The starting design is a 64-residue helical minibinder that rests its third and fourth helices against a mostly helical patch of its target, a Type I restriction enzyme R protein N-terminal domain-containing protein from Desulfovibrionales.

Target sequence: MHEVKFDQVIQDYLTGKDLQMTTYEDIRQALARILVEEKGYPVQNIKPRYKLPLGLDDIDYTINLDFLVTIDEQPAMILGFCPGAVSTYITQYVSAARIFPGGPVPFVLVTDSTDAALVRVKDKKEICRGYHCIPTWQHLQEIFKECPPCTFTTERQLKEKRVAHAMFALSDGYCSSSCEITSDKSQADS

Starting binder: SKIELIEELKKLLPKKYSDDVDEIKEEYIKNGEISYTILIKYIKKFKKDVTHKSYELIRKIFFD

Structure prediction before any mutation:
Amino acid sequence: MHEVKFDQVIQDYLTGKDLQMTTYEDIRQALARILVEEKGYPVQNIKPRYKLPLGLDDIDYTINLDFLVTIDEQPAMILGFCPGAVSTYITQYVSAARIFPGGPVPFVLVTDSTDAALVRVKDKKEICRGYHCIPTWQHLQEIFKECPPCTFTTERQLKEKRVAHAMFALSDGYCSSSCEITSDKSQADS
Amino acid sequence: SKIELIEELKKLLPKKYSDDVDEIKEEYIKNGEISYTILIKYIKKFKKDVTHKSYELIRKIFFD
């Protein structure tokens, strides 16, 4: 599925920056509003279009995540949009969560706007299924507090980086990570 | 079998990638696997034409 670009400029709900309207950017704006207005997330705790460098030697690749949610400046949850069948994309986001430089992000939320899966990253367990599973801010704080830290061996991290690289390289065209308008910047990225 | 899944991938992708998928199949037949470096090069070629079904099949063949 390819992102469609429109001849419109919008202002980002979370940051106030001008963005080019695209099909996936419209979806990101709607999700951001849901998080803040319906689920009670503070704006400052939501980082949109988050760039995660892959961290493999000799490979210059950046993973683009729709949202990173933080609690006390610690990564707590990745939220990712997918074009359908949320189960298919869980591996992609769990692998990305596992390779964060400061340690694994404990939760992933994958959604296609009609369904969602909330996944605990340490054991890749789907702990809730359905659109209602986008947690409230209060609930996210509760499960984050209860989640023990986890670590992965260097060998396991290398495997997870390779999975994330391949799967995000395939899905890269679904959602552009950068929609900011500049006179000298390309939107396309490999 | 992995070979059968690779043939199914060939059917799902546009014809312009048929030779590329055949190369992946031949590498797998010859070595019993495909190296990550080679695989990622082909994945980057397919990405403009990937659908949900071809994404899922690539995940099943190479990463499940």

From binder helix 3, Tyr36, Ile40, Ile43 and Lys47 line the target helix spanning Arg162 to Gly173. Binder helix 4 meets both that helix and the target's surface around Thr88. All structures here, and all gains, losses and ties in binding, are computed rather than measured.

## Step 1: Four scattered positions

What happens with Glu7 to Asp, Lys48 to His, Thr51 to Asn and Arg59 to Gln in the binder?

Result: Computed binding goes down, so the starting design remains the current lead. Gln59 keeps arginine's contacts with target Thr88 and Met167, His48 gains a backbone hydrogen bond to target His2, and the other two make little or no contact. These contacts do not explain the drop.

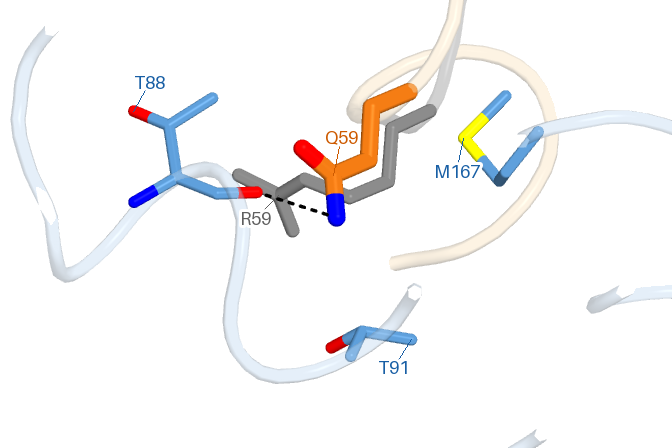
Arg59 to Gln near target Thr88, Thr91 and Met167, with the old side chain gray, the new one orange and target residues blue. Here and below, any dashes link polar atoms that lie close in one sampled model; the text counts only contacts that most of the models share.

## Step 2: Two tyrosines and two other substitutions

How do Ile40 to Tyr, Lys44 to Tyr, Lys48 to His and Glu56 to Thr fare together?

Result: The variant scores far below the current lead and cannot be placed reliably. Ile40 had rested against target His165 and Ala166, and Glu56 had hydrogen-bonded to target Thr88. Disturbing either could matter, but no single substitution can be blamed.

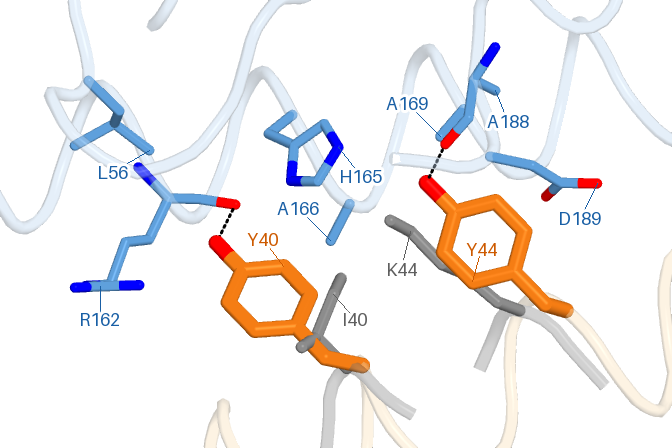
Ile40 to Tyr and Lys44 to Tyr near target Arg162, His165, Ala166 and Ala169.

## Step 3: The hydroxyl at 55

What does Tyr55 to Phe do in helix 4?

Result: It is expected to hurt. The ring keeps its packing, but without the hydroxyl it cannot hydrogen-bond to target Gln92, and binder Glu56 also loses contact with target Thr88. This site seems to reward a polar tip.

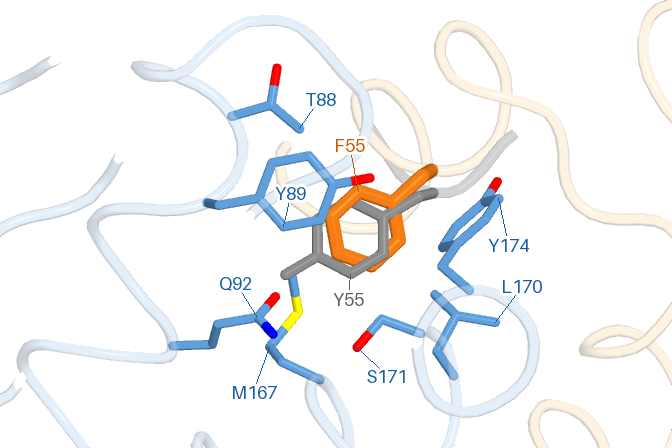
Tyr55 to Phe among target Thr88, Tyr89, Gln92, Met167 and Leu170.

## Step 4: A shorter acid at 56

Does Glu56 to Asp, in helix 4, make a difference?

Result: Computed binding holds about level, and Glu56 stays. Aspartate still touches and hydrogen-bonds to target Thr88, so either length of acid appears to serve.

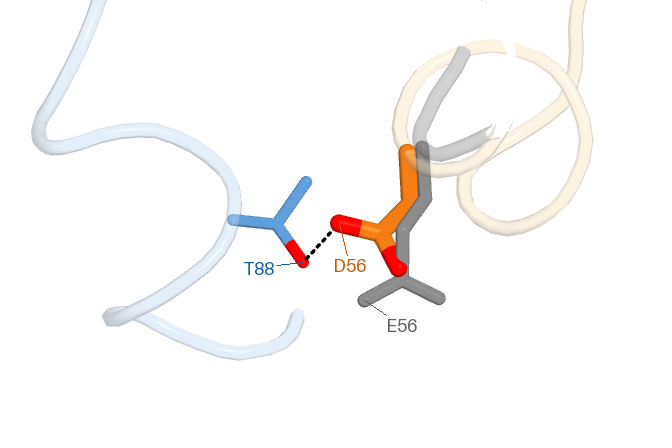
Glu56 to Asp beside target Thr88.

## Step 5: Leucine at 56

What about Glu56 to Leu?

Result: This is predicted to destabilize the complex severely, and no dependable binding arrangement emerges. Leucine's side chain cannot hydrogen-bond to target Thr88 as both acids do, which suggests that polarity matters here.

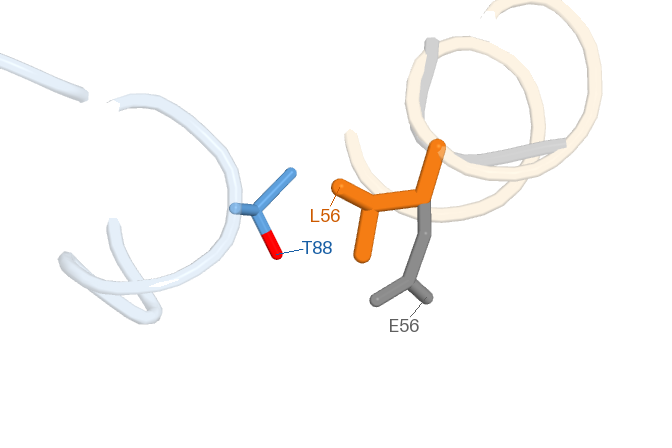
Glu56 to Leu beside target Thr88, with the variant laid onto the earlier design's pose.

## Step 6: Arginine at 55

How does Tyr55 to Arg compare?

Result: Computed binding goes up, and this becomes the current lead. Arginine gives up contact with target Met167 but keeps the Gln92 hydrogen bond, still lies against Tyr89 and Leu170, and adds hydrogen bonds to Thr88, including its backbone. Its reach and multiple donors may suit this polar patch, although binder His52, Glu56 and Arg59 lose hydrogen bonds.

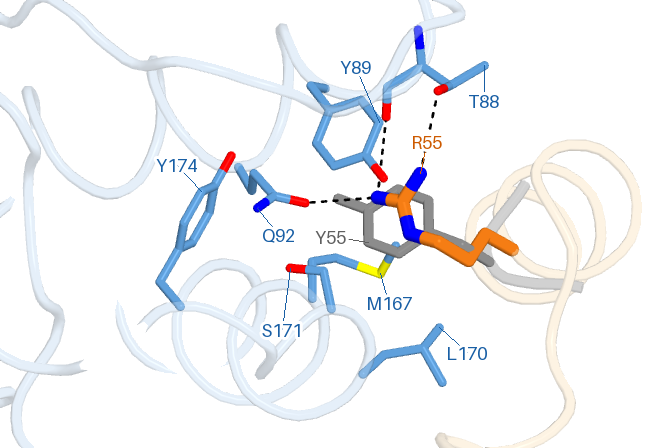
Tyr55 to Arg among target Thr88, Tyr89, Gln92, Met167 and Leu170.

## Step 7: Glycine at 47

What follows from Lys47 to Gly in helix 3?

Result: The variant scores below the current lead. Lysine lies against target Leu170 and forms a salt bridge with Asp172, whereas glycine only grazes Leu170. The lost contacts, or glycine's tendency to loosen helices, could be responsible.

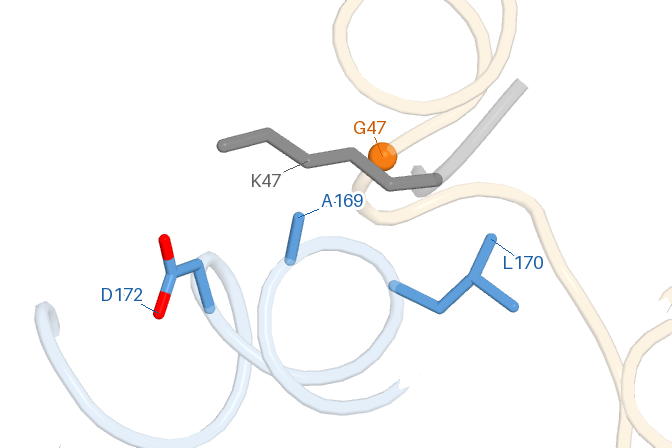
Lys47 to Gly near target Ala169, Leu170 and Asp172.

## Step 8: Histidine at 36

What is the effect of Tyr36 to His in helix 3?

Result: It is expected to help greatly, and His36 joins the current lead. Histidine keeps the packing against target Arg162 and His165 and the hydrogen bond to His165, while dropping a contact with Leu56. The smaller ring may fit more comfortably, but the contacts hardly explain so large a gain.

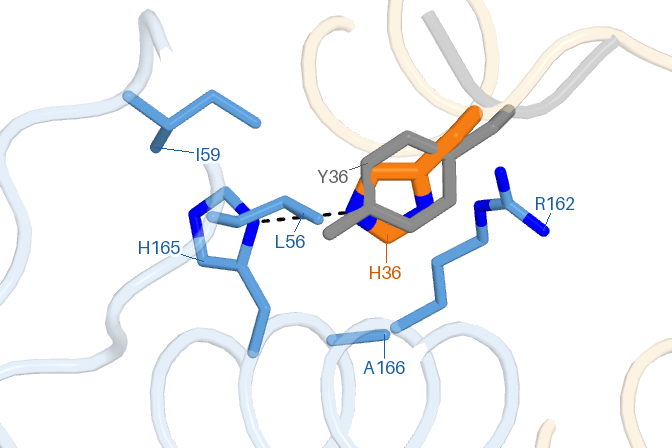
Tyr36 to His near target Leu56, Arg162 and His165.

## Step 9: A charge at 40

How does Ile40 to Glu, one turn further along, fare?

Result: Computed binding goes down sharply. Glutamate leaves target His165 and Ala166 for Ile59 and a salt bridge with Arg162, and binder His36 loses its hold on target His165. The new charge pair apparently cannot replace the nonpolar packing.

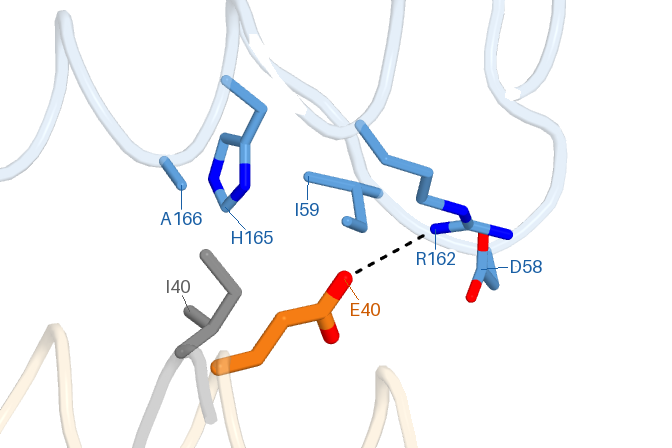
Ile40 to Glu near target Ile59, Arg162, His165 and Ala166.

## Step 10: A hydroxyl at 46

Does Phe46 to Tyr, in helix 3, change anything?

Result: It is predicted to destabilize the complex. Phenylalanine only brushes target Leu170, and tyrosine makes no lasting contact, so the interface offers little explanation.

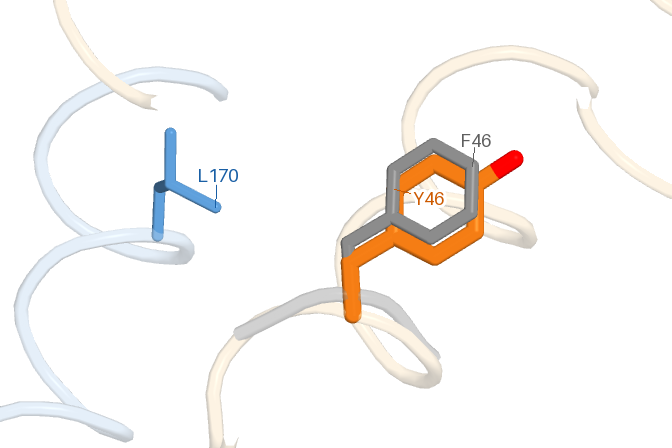
Phe46 to Tyr near target Leu170.

## Step 11: Loops and helices together

What comes of combining Ser35 to Asp, His36 to Leu, Val50 to Ile and Arg55 to Phe?

Result: The combination scores far below the current lead, with no trustworthy placement. Leu36 and Phe55 lack the groups that hydrogen-bonded to target His165, Thr88 and Gln92. That is a plausible cause, though the four effects cannot be separated.

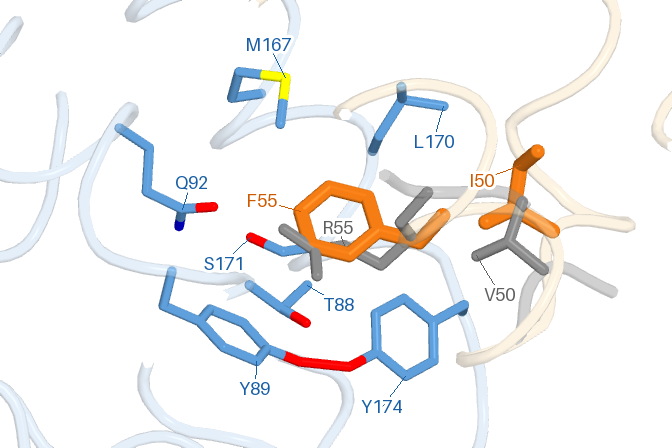
Arg55 to Phe and Val50 to Ile near target Thr88, Tyr89, Gln92 and Leu170.

## Step 12: Leucine at 38

What does Ile38 to Leu do in helix 3?

Result: Computed binding is essentially unchanged, and Ile38 stays. Neither side chain engages the target steadily, which fits a neutral exchange of similar residues.

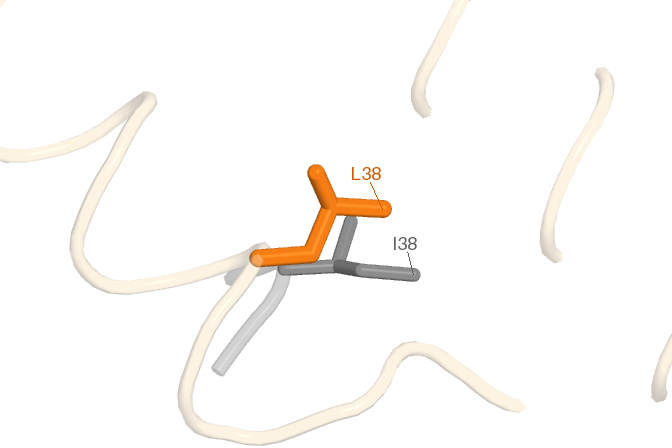
Ile38 to Leu, with no target residue close enough to be drawn.

## Step 13: Valine at 63

How does Phe63 to Val, at the end of helix 4, turn out?

Result: It is expected to hurt. The ring spans target Arg162, Val163, Ala166 and Met167, while valine reaches only Val163 and Met167. Covering this largely nonpolar surface probably takes a large side chain.

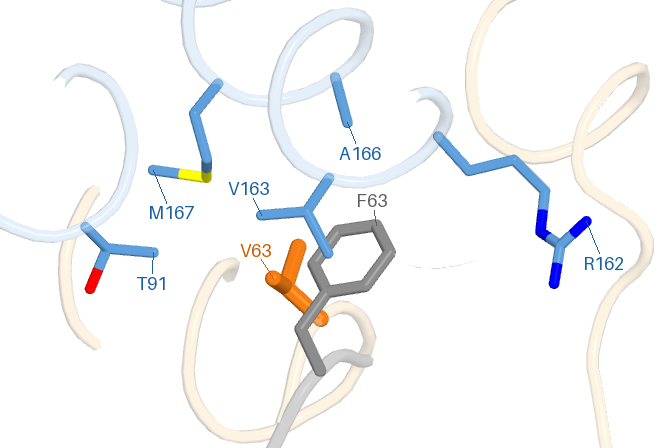
Phe63 to Val against target Arg162, Val163, Ala166 and Met167.

## Step 14: Revisiting 55

With His36 now in the binder, what does Arg55 to Tyr do?

Result: The variant scores about level with the current lead, so Arg55 stays. Tyrosine also hydrogen-bonds to target Gln92, and binder His52, Glu56 and Arg59 regain their hydrogen bonds. Arginine's earlier advantage may therefore depend on the rest of the design.

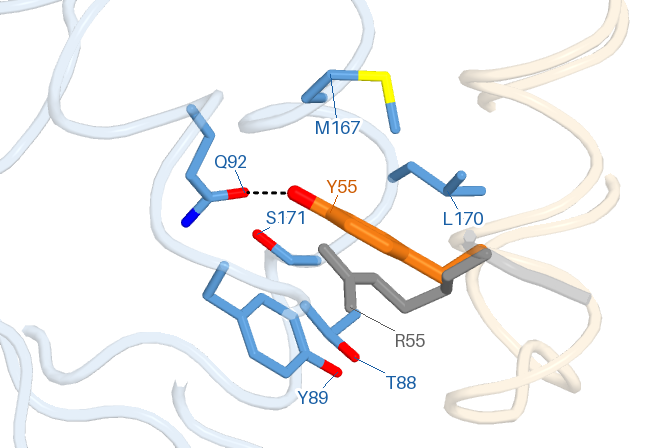
Arg55 to Tyr among target Thr88, Tyr89, Gln92, Met167 and Leu170.

## Step 15: Histidine at 43

What happens with Ile43 to His in helix 3?

Result: Computed binding goes down steeply, and the binder's position becomes uncertain. Isoleucine sits on target Ala166, Ala169 and Leu170, a hydrophobic patch that likely suits a polar ring poorly.

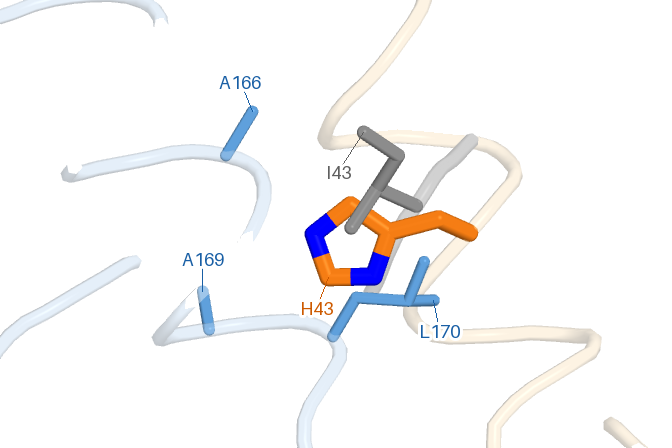
Ile43 to His near target Ala166, Ala169 and Leu170.

## Step 16: An acid at 36

How does His36 to Glu compare?

Result: It is predicted to destabilize the complex greatly. Glutamate forms a salt bridge with target Arg162 but loses His165, and binder Ile40 and Ile43 lose packing too. As in step 9, contact with target His165 seems worth more than a charge pair.

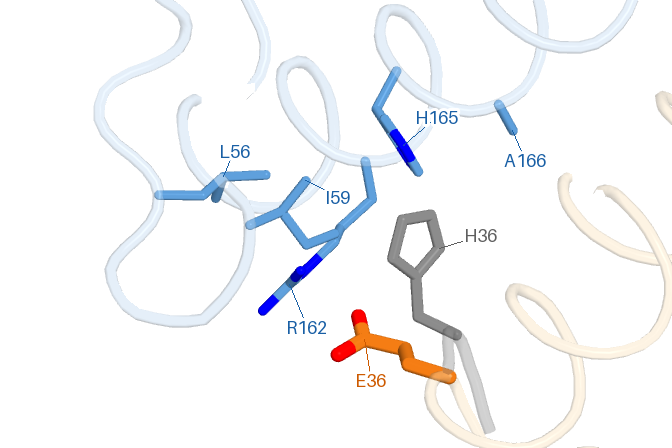
His36 to Glu near target Arg162, His165 and Ala166.

## Step 17: Positions 43, 44, 48 and 52

What do Ile43 to Val, Lys44 to Asn, Lys48 to Phe and His52 to Asp do together?

Result: They are predicted to stabilize the complex, and all four enter the current lead. Phe48 reaches target Gly173, where lysine had no steady contact, and Asp52, in helix 4, adds a hydrogen bond to the backbone of target Ala85. Val43 loses target Ala166 but keeps Ala169 and Leu170, and Asn44 just skims the target. The new contacts may help, but none is tested alone.

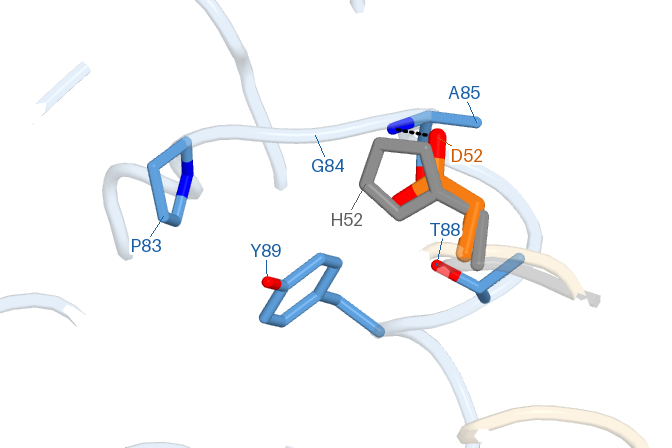
His52 to Asp near target Gly84, Ala85, Thr88 and Tyr89.

## Step 18: Positions 48, 52, 58 and 59

What do Phe48 to Tyr, Asp52 to Tyr, Ile58 to Leu and Arg59 to Glu do together?

Result: The variant scores far below the current lead. Tyr48 trades target Gly173 for His2, and Tyr52 hydrogen-bonds to the target backbone at Pro83 and Gly84 instead of Ala85. Leu58 still meets target Leu170, while Glu59 hydrogen-bonds to target Thr91 and removes a like-charge pairing with Lys124. These contacts do not account for so large a drop.

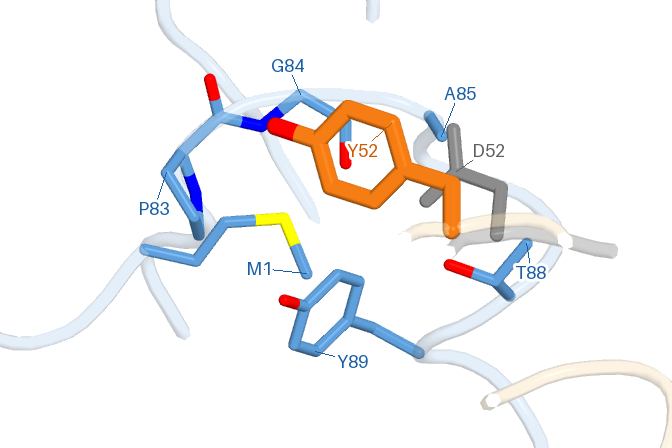
Asp52 to Tyr near target Met1, Pro83, Gly84 and Ala85.

## What this target wants

The best design overall comes from step 17 and scores far above the start. It carries Tyr36 to His, Ile43 to Val, Lys44 to Asn, Lys48 to Phe, His52 to Asp and Tyr55 to Arg, and its interface is predicted with confidence.

Final binder: SKIELIEELKKLLPKKYSDDVDEIKEEYIKNGEISHTILIKYVNKFKFDVTDKSRELIRKIFFD

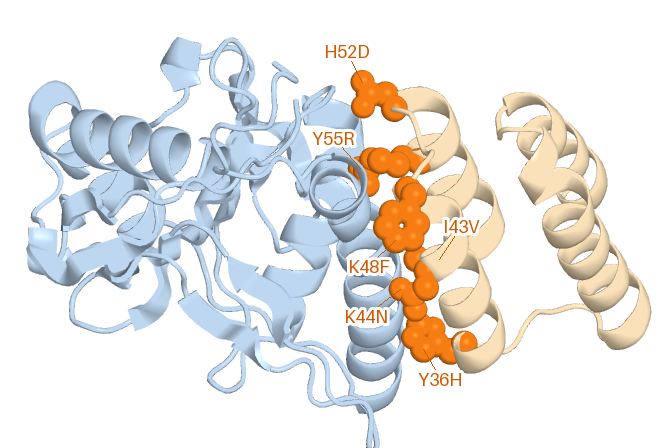
The final complex, with the target pale blue, the binder pale orange and side chains that differ from the start as orange spheres.

The predictions favor nonpolar cover for the target helix from Arg162 to Gly173: aliphatic side chains at binder positions 40 and 43 and a large ring at 63. Binder Val50, Ile58 and Lys47 gather around target Leu170, and lysine is preferred to glycine at 47, although its salt bridge is absent from the final model.

Around this core, they favor hydrogen bonding: histidine at 36 for target His165, arginine or tyrosine at 55 for target Gln92, and an acid over leucine at 56, though that was tested only in the starting design. Binder Phe48 and Asp52 have support only as part of a group.

They disfavor glutamate at 36 or 40 even when it pairs with target Arg162, histidine at 43, tyrosine at 46, a side chain without a polar tip at 55, and a small one at 63.